Side-chain swaps in a minibinder against a Campylobacter Tram-like protein

The target is a Tram-like protein from an unclassified Campylobacter.

Target sequence: MNTLNKGINMLNFTNMNYIDLKAFTKKKTIFCALNSNAFCMSYEGKNRFLQKDGLALLSLQEELYKTFNLKQKLRYFFIKNALCSKAKTILEEKGFICSYVI

Starting binder sequence: MREEELLKRLVEIIKKYAKSEAMKKLAEKMEGKDPKEVAKTLRKELKKMEDISSAEFLFLSMIAFALAIAGDEEGYDEFEEALDSFEEFLKKQ

The predicted pose of the binder on its target:
Amino acid sequence: MNTLNKGINMLNFTNMNYIDLKAFTKKKTIFCALNSNAFCMSYEGKNRFLQKDGLALLSLQEELYKTFNLKQKLRYFFIKNALCSKAKTILEEKGFICSYVI
Amino acid sequence: MREEELLKRLVEIIKKYAKSEAMKKLAEKMEGKDPKEVAKTLRKELKKMEDISSAEFLFLSMIAFALAIAGDEEGYDEFEEALDSFEEFLKKQ
Repeated sequence: MNTLNKGINMLNFTNMNYIDLKAFTKKKTIFCALNSNAFCMSYEGKNRFLQKDGLALLSLQEELYKTFNLKQKLRYFFIKNALCSKAKTILEEKGFICSYVI
Repeated sequence: MREEELLKRLVEIIKKYAKSEAMKKLAEKMEGKDPKEVAKTLRKELKKMEDISSAEFLFLSMIAFALAIAGDEEGYDEFEEALDSFEEFLKKQ
């Protein structure tokens, strides 16, 4: 019995460790935690998350993967406030699962 | 039920290890409530909390997400693993 929800049911947040983004961005509202299976990013800021912010997030994610030789296939984006549809689309096209706390 | 036990554990973890006032207030708001009210309170507070660290926000967001998609024993196993990770995060603070 196979399900289309395989990615949702395969969550693994065991032993998540955050990484210091200070060398990669000056933004204080973007954070990252990961383990061997999942790569998670969050945006805590109050401003609406626009397409340009999504492109910057993807660039940051790619830089982190290259710098730390990351291999995680599961990528999550947690956002406190509004995520515009264009930003959501580009993140999802690149494999992010976007979760709205609201 | 298992959801009830895990949500009680979430509250107990926060009460035992959290050092920030924002997290302590969150635990107070969730304590004694049934599972649906605890889940609702968690999501509401995540939206409006302003005095939590960004690391606390990320870990609470992972908890809220894992809870939202838990629907069977395998999903509850994964939620419990998220709780383990959250507990270790708070212990290190």

Every structure and binding effect described here comes from computation, with nothing measured.

1. The binder's Ser54, in helix 4, rests against target Phe31 and hydrogen-bonds to target Glu44. Does S54Y make the starting design a less effective binder? Yes, it is predicted to be far less effective. No reliable bound arrangement emerges, so the new contacts are unknown, but a tyrosine ring is probably too large for the serine's place. The starting design remains the template, meaning the best design so far, on which each swap is made.

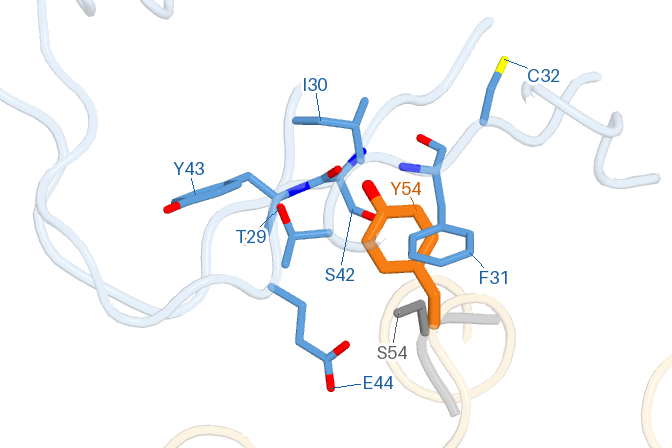
S54Y is overlaid on the starting pose, with the old side chain gray, the new one orange, and target residues including Phe31, Ser42 and Glu44 blue. In every panel, a dashed line is a polar contact in that particular model; the text goes by what most predictions agree on, which may be fewer bonds.

2. Does I63V, at a helix 4 position with no lasting target contact, cost anything in binding? No, predicted binding improves. Valine makes no lasting contact either, though binder Phe57 now reaches target Tyr43. The smaller side chain may let the helix settle differently against the target. This variant becomes the template.

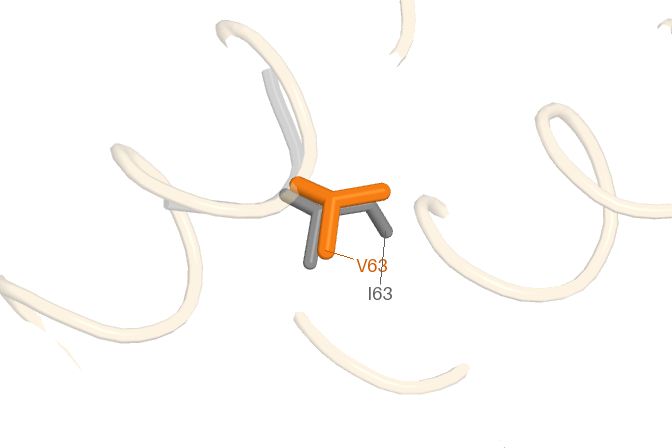
I63V is shown with no target residue close enough to draw.

3. Binder Leu58, in helix 4, lies across the target strands at Phe31, Cys32, Ala33, Cys40, Met41 and Ser42. How does L58I rank against the template? Below it in predicted binding. Isoleucine touches the same residues, while binder Met62 gains target Cys40 and binder Ala66 loses target Phe13. Shape is the likely cause, since isoleucine branches nearer the backbone and may fit this surface less comfortably.

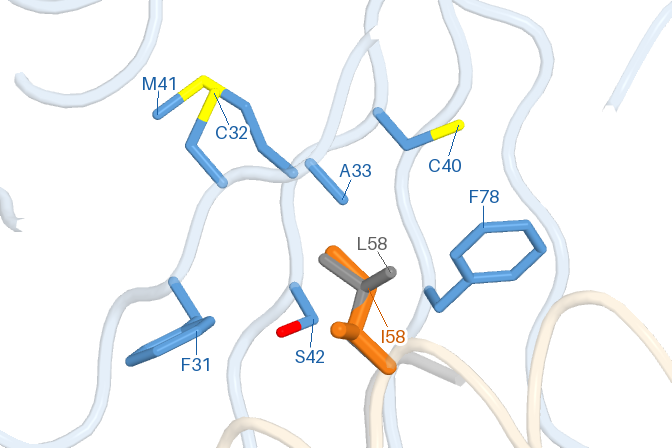
L58I is shown among target Phe31, Cys32, Ala33, Cys40, Met41 and Ser42.

4. Binder Arg43, in helix 3, only grazes Val101 and Ile102 at the target's C-terminus. Does R43H favor or disfavor binding? It does neither to any clear degree in the prediction. Histidine settles against target Ile102, but this peripheral contact seems to add little, and the template keeps arginine.

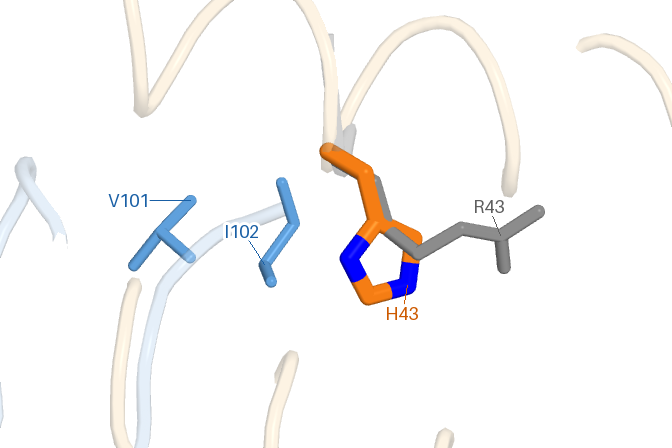
R43H is shown beside target Val101 and Ile102.

5. Glu50, in a binder loop, lies against target Lys46 and forms a salt bridge with it. Is binding impaired by E50Y? Yes, modelled binding is impaired. Tyrosine touches target Lys46 and Lys80 but cannot pair with their charges. Binder Phe57 also loses target Phe78, and binder Ala66 loses target Phe13. The ring's packing is probably a poor exchange for the salt bridge.

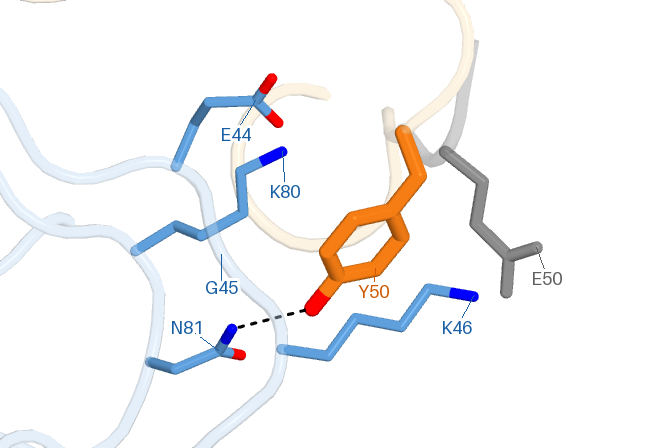
E50Y is shown near target Glu44, Lys46 and Lys80.

6. Binder Phe57, in helix 4, nestles among target Ser42, Tyr43, Glu44, Phe78, Ile79 and Lys80. Is binding lost with F57Y? Yes, predicted binding declines. Tyrosine keeps those neighbors and adds hydrogen bonds to the target backbone at Ile79 and Lys80, while binder Ala66 loses target Phe13. The new bonds may not repay the cost of taking a hydroxyl out of water and fitting it into this site.

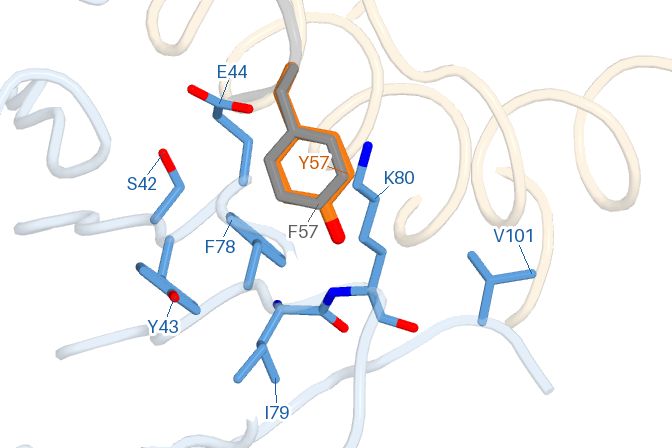
F57Y is shown among target Ser42, Tyr43, Glu44, Phe78, Ile79 and Lys80.

7. Binder Leu46, in helix 3, leans on target Val101. Does L46Y make the binder less effective? No, it is predicted to bind about equally well. Tyrosine finds no consistent partner on the target, while binder Lys47 comes to touch target Lys80. The contact with target Val101 appears dispensable, but the swap brings no advantage and is not kept.

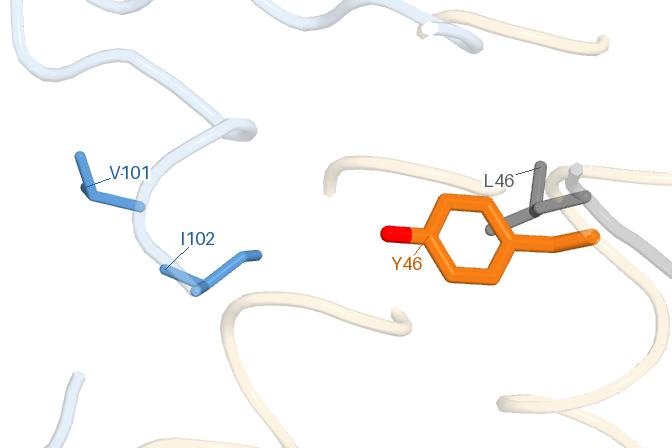
L46Y is shown with target Val101 and Ile102.

8. Does L46I, which replaces that same leucine beside target Val101, cost anything? There is no real cost, and computed binding holds. Isoleucine retains the contact, and binder Arg43 rests more fully on target Ile102. Position 46 seems tolerant of quite different shapes, and the template keeps leucine.

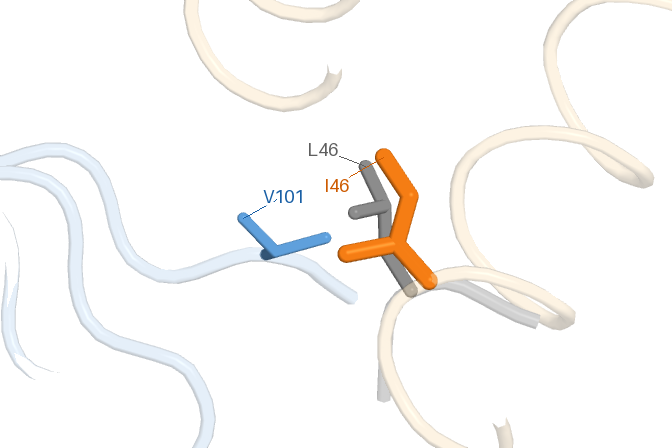
L46I is shown next to target Val101.

9. Binder Glu81, in helix 5, touches target Thr14 and hydrogen-bonds to it. Where does E81L rank against the template? About level in predicted binding. Leucine merely brushes target Asn12, Phe13 and Thr14. Binder Ser85 loses its hydrogen bond to the backbone of target Met16, and binder Ala66 loses target Phe13. These contacts probably contribute little, perhaps because water can replace the polar ones. The template is unchanged.

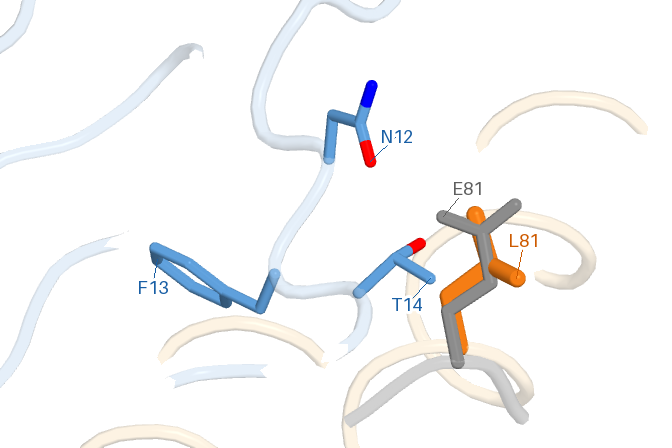
E81L is shown alongside target Asn12, Phe13 and Thr14.

10. Binder Glu78, in helix 5, rests on target Leu11. Does E78Y favor or disfavor binding? Neither, as the predicted result is about the same. Tyrosine contacts target Ile8 and Leu11 and hydrogen-bonds to the backbone of target Asn9. However, binder Phe65 and Ile69 both lose target Leu11, and binder Glu81 shifts its hydrogen bond from target Thr14 to the backbone of target Phe13. Gains and losses may cancel, and the swap is not kept.

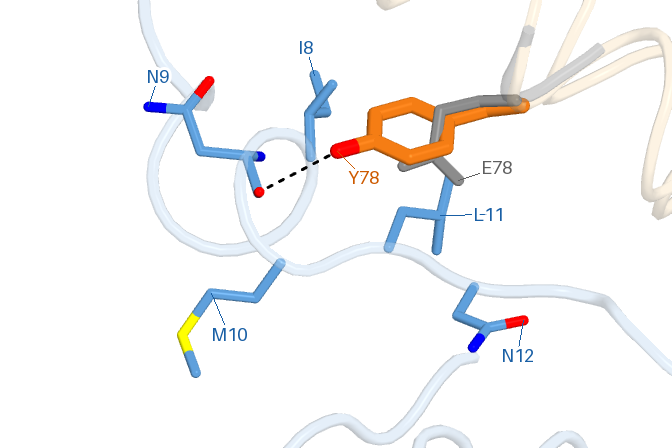
E78Y is shown with the target stretch from Ile8 to Asn12.

11. Binder Phe57 bridges the target segments Ser42 to Glu44 and Phe78 to Lys80. Is binding impaired by F57R? Yes, predicted binding is severely impaired. Arginine forms a salt bridge with target Glu44, but gives up the ring's other contacts and brings a positive charge close to target Lys80. Binder Ala55 and Leu58 gain contacts, including target Tyr18, yet the polar links from binder Met49, Glu50 and Ser54 to target Lys80, Lys46 and Lys28, respectively, disappear. Together with F57Y, this suggests that the site prefers a wholly nonpolar ring.

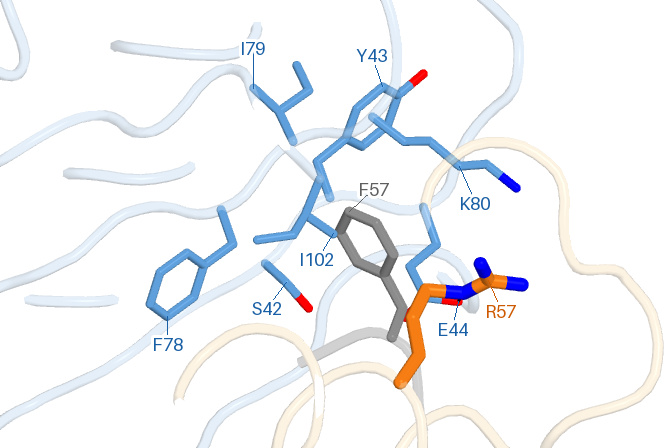
F57R is shown with target residues including Glu44, Phe78 and Lys80.

12. Is binding lost with E78K, which reverses the charge of the binder glutamate lying on target Leu11? No, predicted binding gains greatly. Lysine still touches target Leu11, and the only other change is that binder Ala66 loses target Phe13, so the contacts do not explain the gain. Since neutral tyrosine makes little difference here, the benefit may come from lysine's positive charge or flexibility more than from removal of the acid. The template is now I63V/E78K.

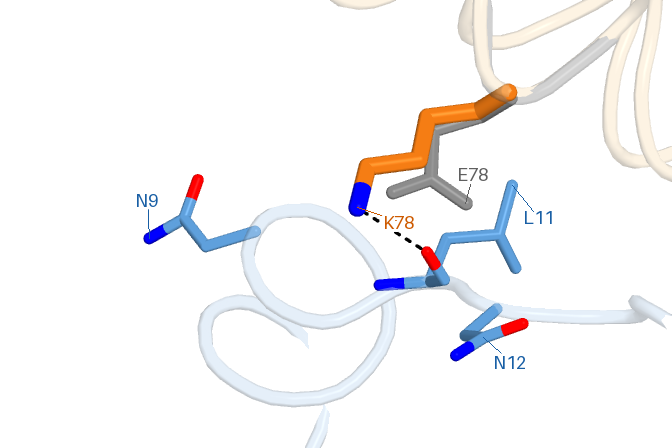
E78K is shown near target Asn9, Leu11 and Asn12.

13. Binder Ala55, in helix 4, sits against target Phe31. Does A55F leave the binder less effective? Yes, its expected binding is far poorer. The variant cannot be placed on the target with confidence. As at neighboring position 54, the helix probably runs too close to the target to admit an aromatic ring.

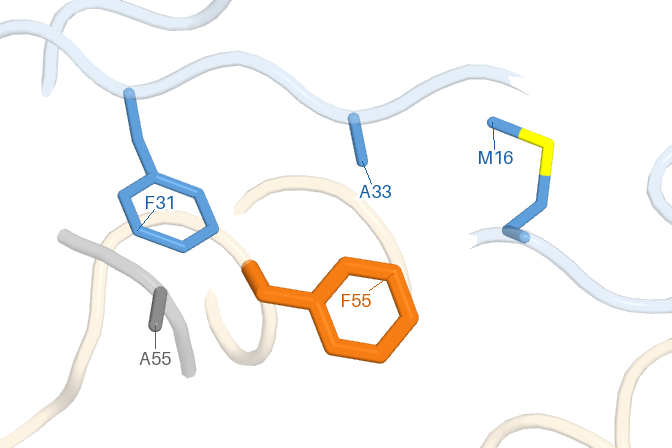
A55F is overlaid on the template's pose beside target Met16, Phe31 and Ala33.

14. Binder Met62, in helix 4, fits among target Phe13, Met16 and Phe78. Does M62Y cost anything in binding? Yes, the predicted loss is large, and no dependable bound arrangement is found. Flexible methionine can plausibly follow the contours of this hydrophobic patch in a way that a rigid ring with a polar tip cannot.

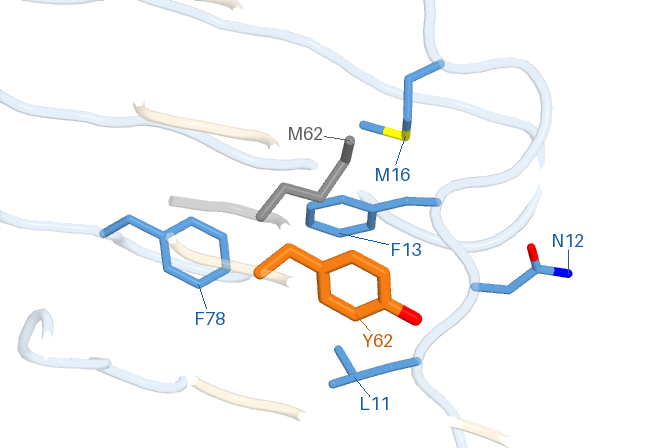
M62Y is shown with target residues including Phe13, Met16 and Phe78.

15. Binder Asp77, in helix 5, has no persistent contact with the target. How does D77K rank against the template? Above it in predicted binding. Lysine has no persistent contact either, while binder Met62 gains target Cys40 and binder Leu46 loses target Val101. These shifts offer no clear explanation, though changing the charge balance of the acidic helix 5 might help indirectly. The swap joins I63V/E78K in the template.

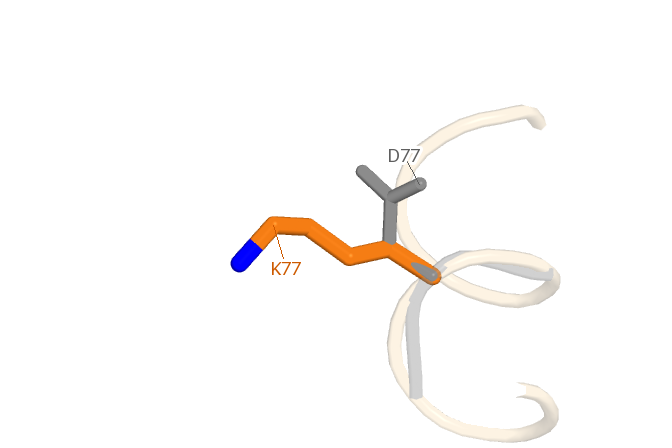
D77K is shown with no target residue within drawing range.

16. Binder Phe65, in helix 4, is surrounded by target Leu11, Phe13, Tyr76, Phe78, Ser99 and Ile102. Does F65Q favor or disfavor binding? It strongly disfavors binding in the prediction. Glutamine packs only against target Phe13 and hydrogen-bonds to target Ser99. Binder Lys78, which in this template bonds to the target backbone at Asn9, switches to the backbone at Leu11. A polar amide apparently cannot replace the ring in this largely hydrophobic pocket.

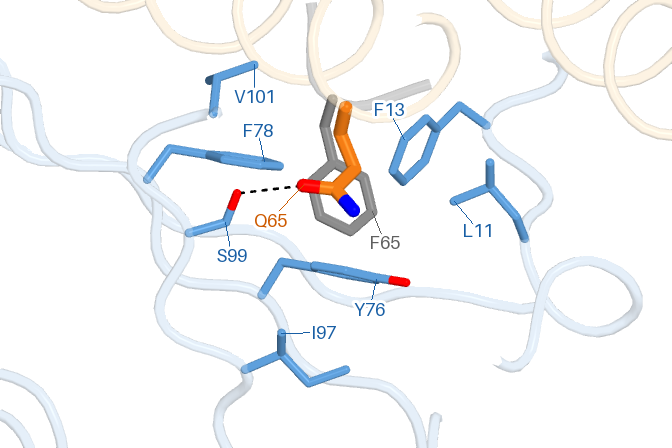
F65Q is shown among target Leu11, Phe13, Tyr76, Phe78 and Ser99.

17. Binder Phe59, in helix 4, covers target Met16 and Ala33. Is binding impaired by F59R? Yes, modelled binding is greatly impaired. Arginine lies along target Met16 and Tyr18, hydrogen-bonding to the former's backbone and to the latter. Some contacts form elsewhere, but binder Phe57 loses target Tyr43 and binder Leu58 loses target Cys32 and Cys40. Accommodating the charge probably shifts helix 4 out of its close fit on the target strands.

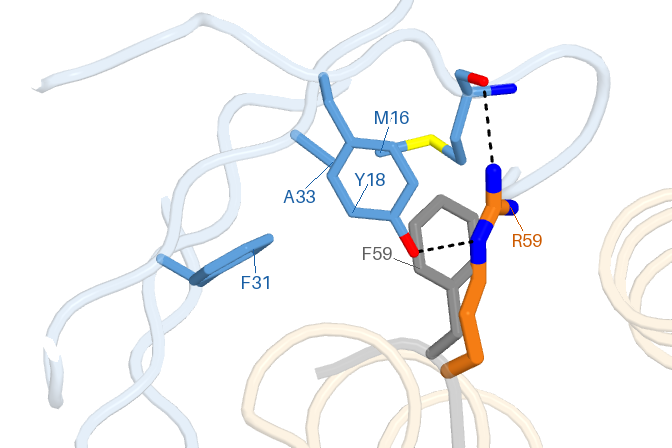
F59R is shown beside target Met16, Tyr18, Phe31 and Ala33.

18. Is binding lost with F65R, which replaces the binder ring held among target Leu11, Phe13, Tyr76, Phe78, Ser99 and Ile102? Yes, predicted binding falls sharply. Of those partners, arginine keeps only Phe78. Binder Leu46 and Phe57 pick up target Val101, but binder Met62 loses target Cys40, and binder Lys78 and Ser85 lose hydrogen bonds to the target backbone at Asn9 and Met16. As with glutamine, the likely problem is a polar group in a pocket suited to a hydrophobic ring.

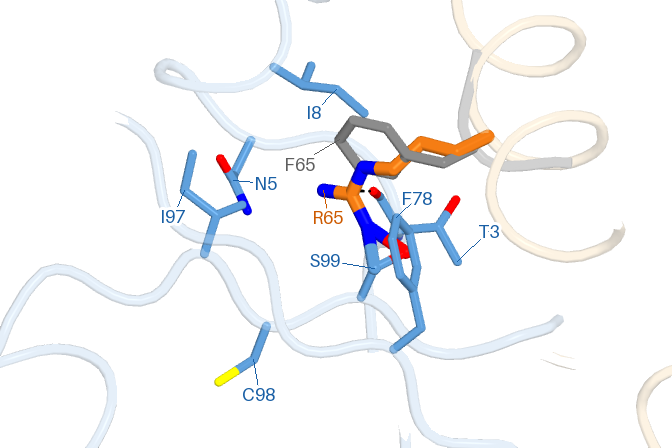
F65R is shown with target residues including Ile8, Phe78, Ile97 and Ser99.

The best design overall is I63V/D77K/E78K, which has a confidently modelled interface and is predicted to bind far better than the starting design.

Final binder sequence: MREEELLKRLVEIIKKYAKSEAMKKLAEKMEGKDPKEVAKTLRKELKKMEDISSAEFLFLSMVAFALAIAGDEEGYKKFEEALDSFEEFLKKQ

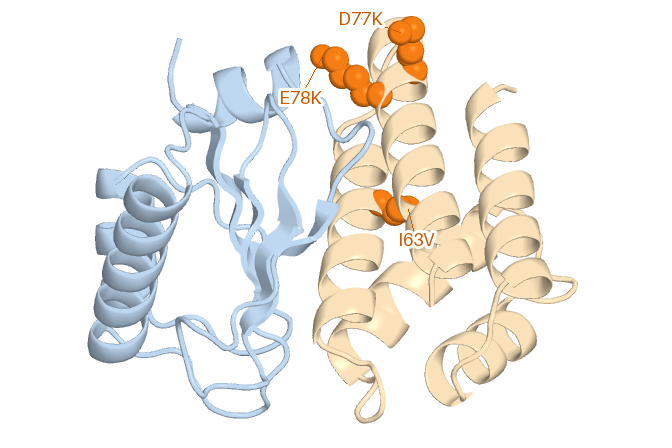
The whole final complex is shown with the target pale blue, the binder pale orange and the side chains of I63V/D77K/E78K as orange spheres.

For this target, the predictions favor an interface carried by the hydrophobic side chains of binder helix 4: phenylalanine at 57, 59 and 65, leucine at 58 and flexible methionine at 62. They favor small residues at 54 and 55, against target Phe31, and glutamate at 50, where it can pair with target Lys46. Binder positions 43, 46 and 81 tolerate the swaps tried.

The predicted gains lie outside that hydrophobic center, with lysine at 78 beside target Leu11, and with valine at 63 and lysine at 77, neither of which steadily touches the target. The predictions argue against bulky rings at 54 and 55, tyrosine at 50 or 62, isoleucine at 58, and polar or charged replacements for the interface phenylalanines, even when those replacements add a hydrogen bond or a salt bridge.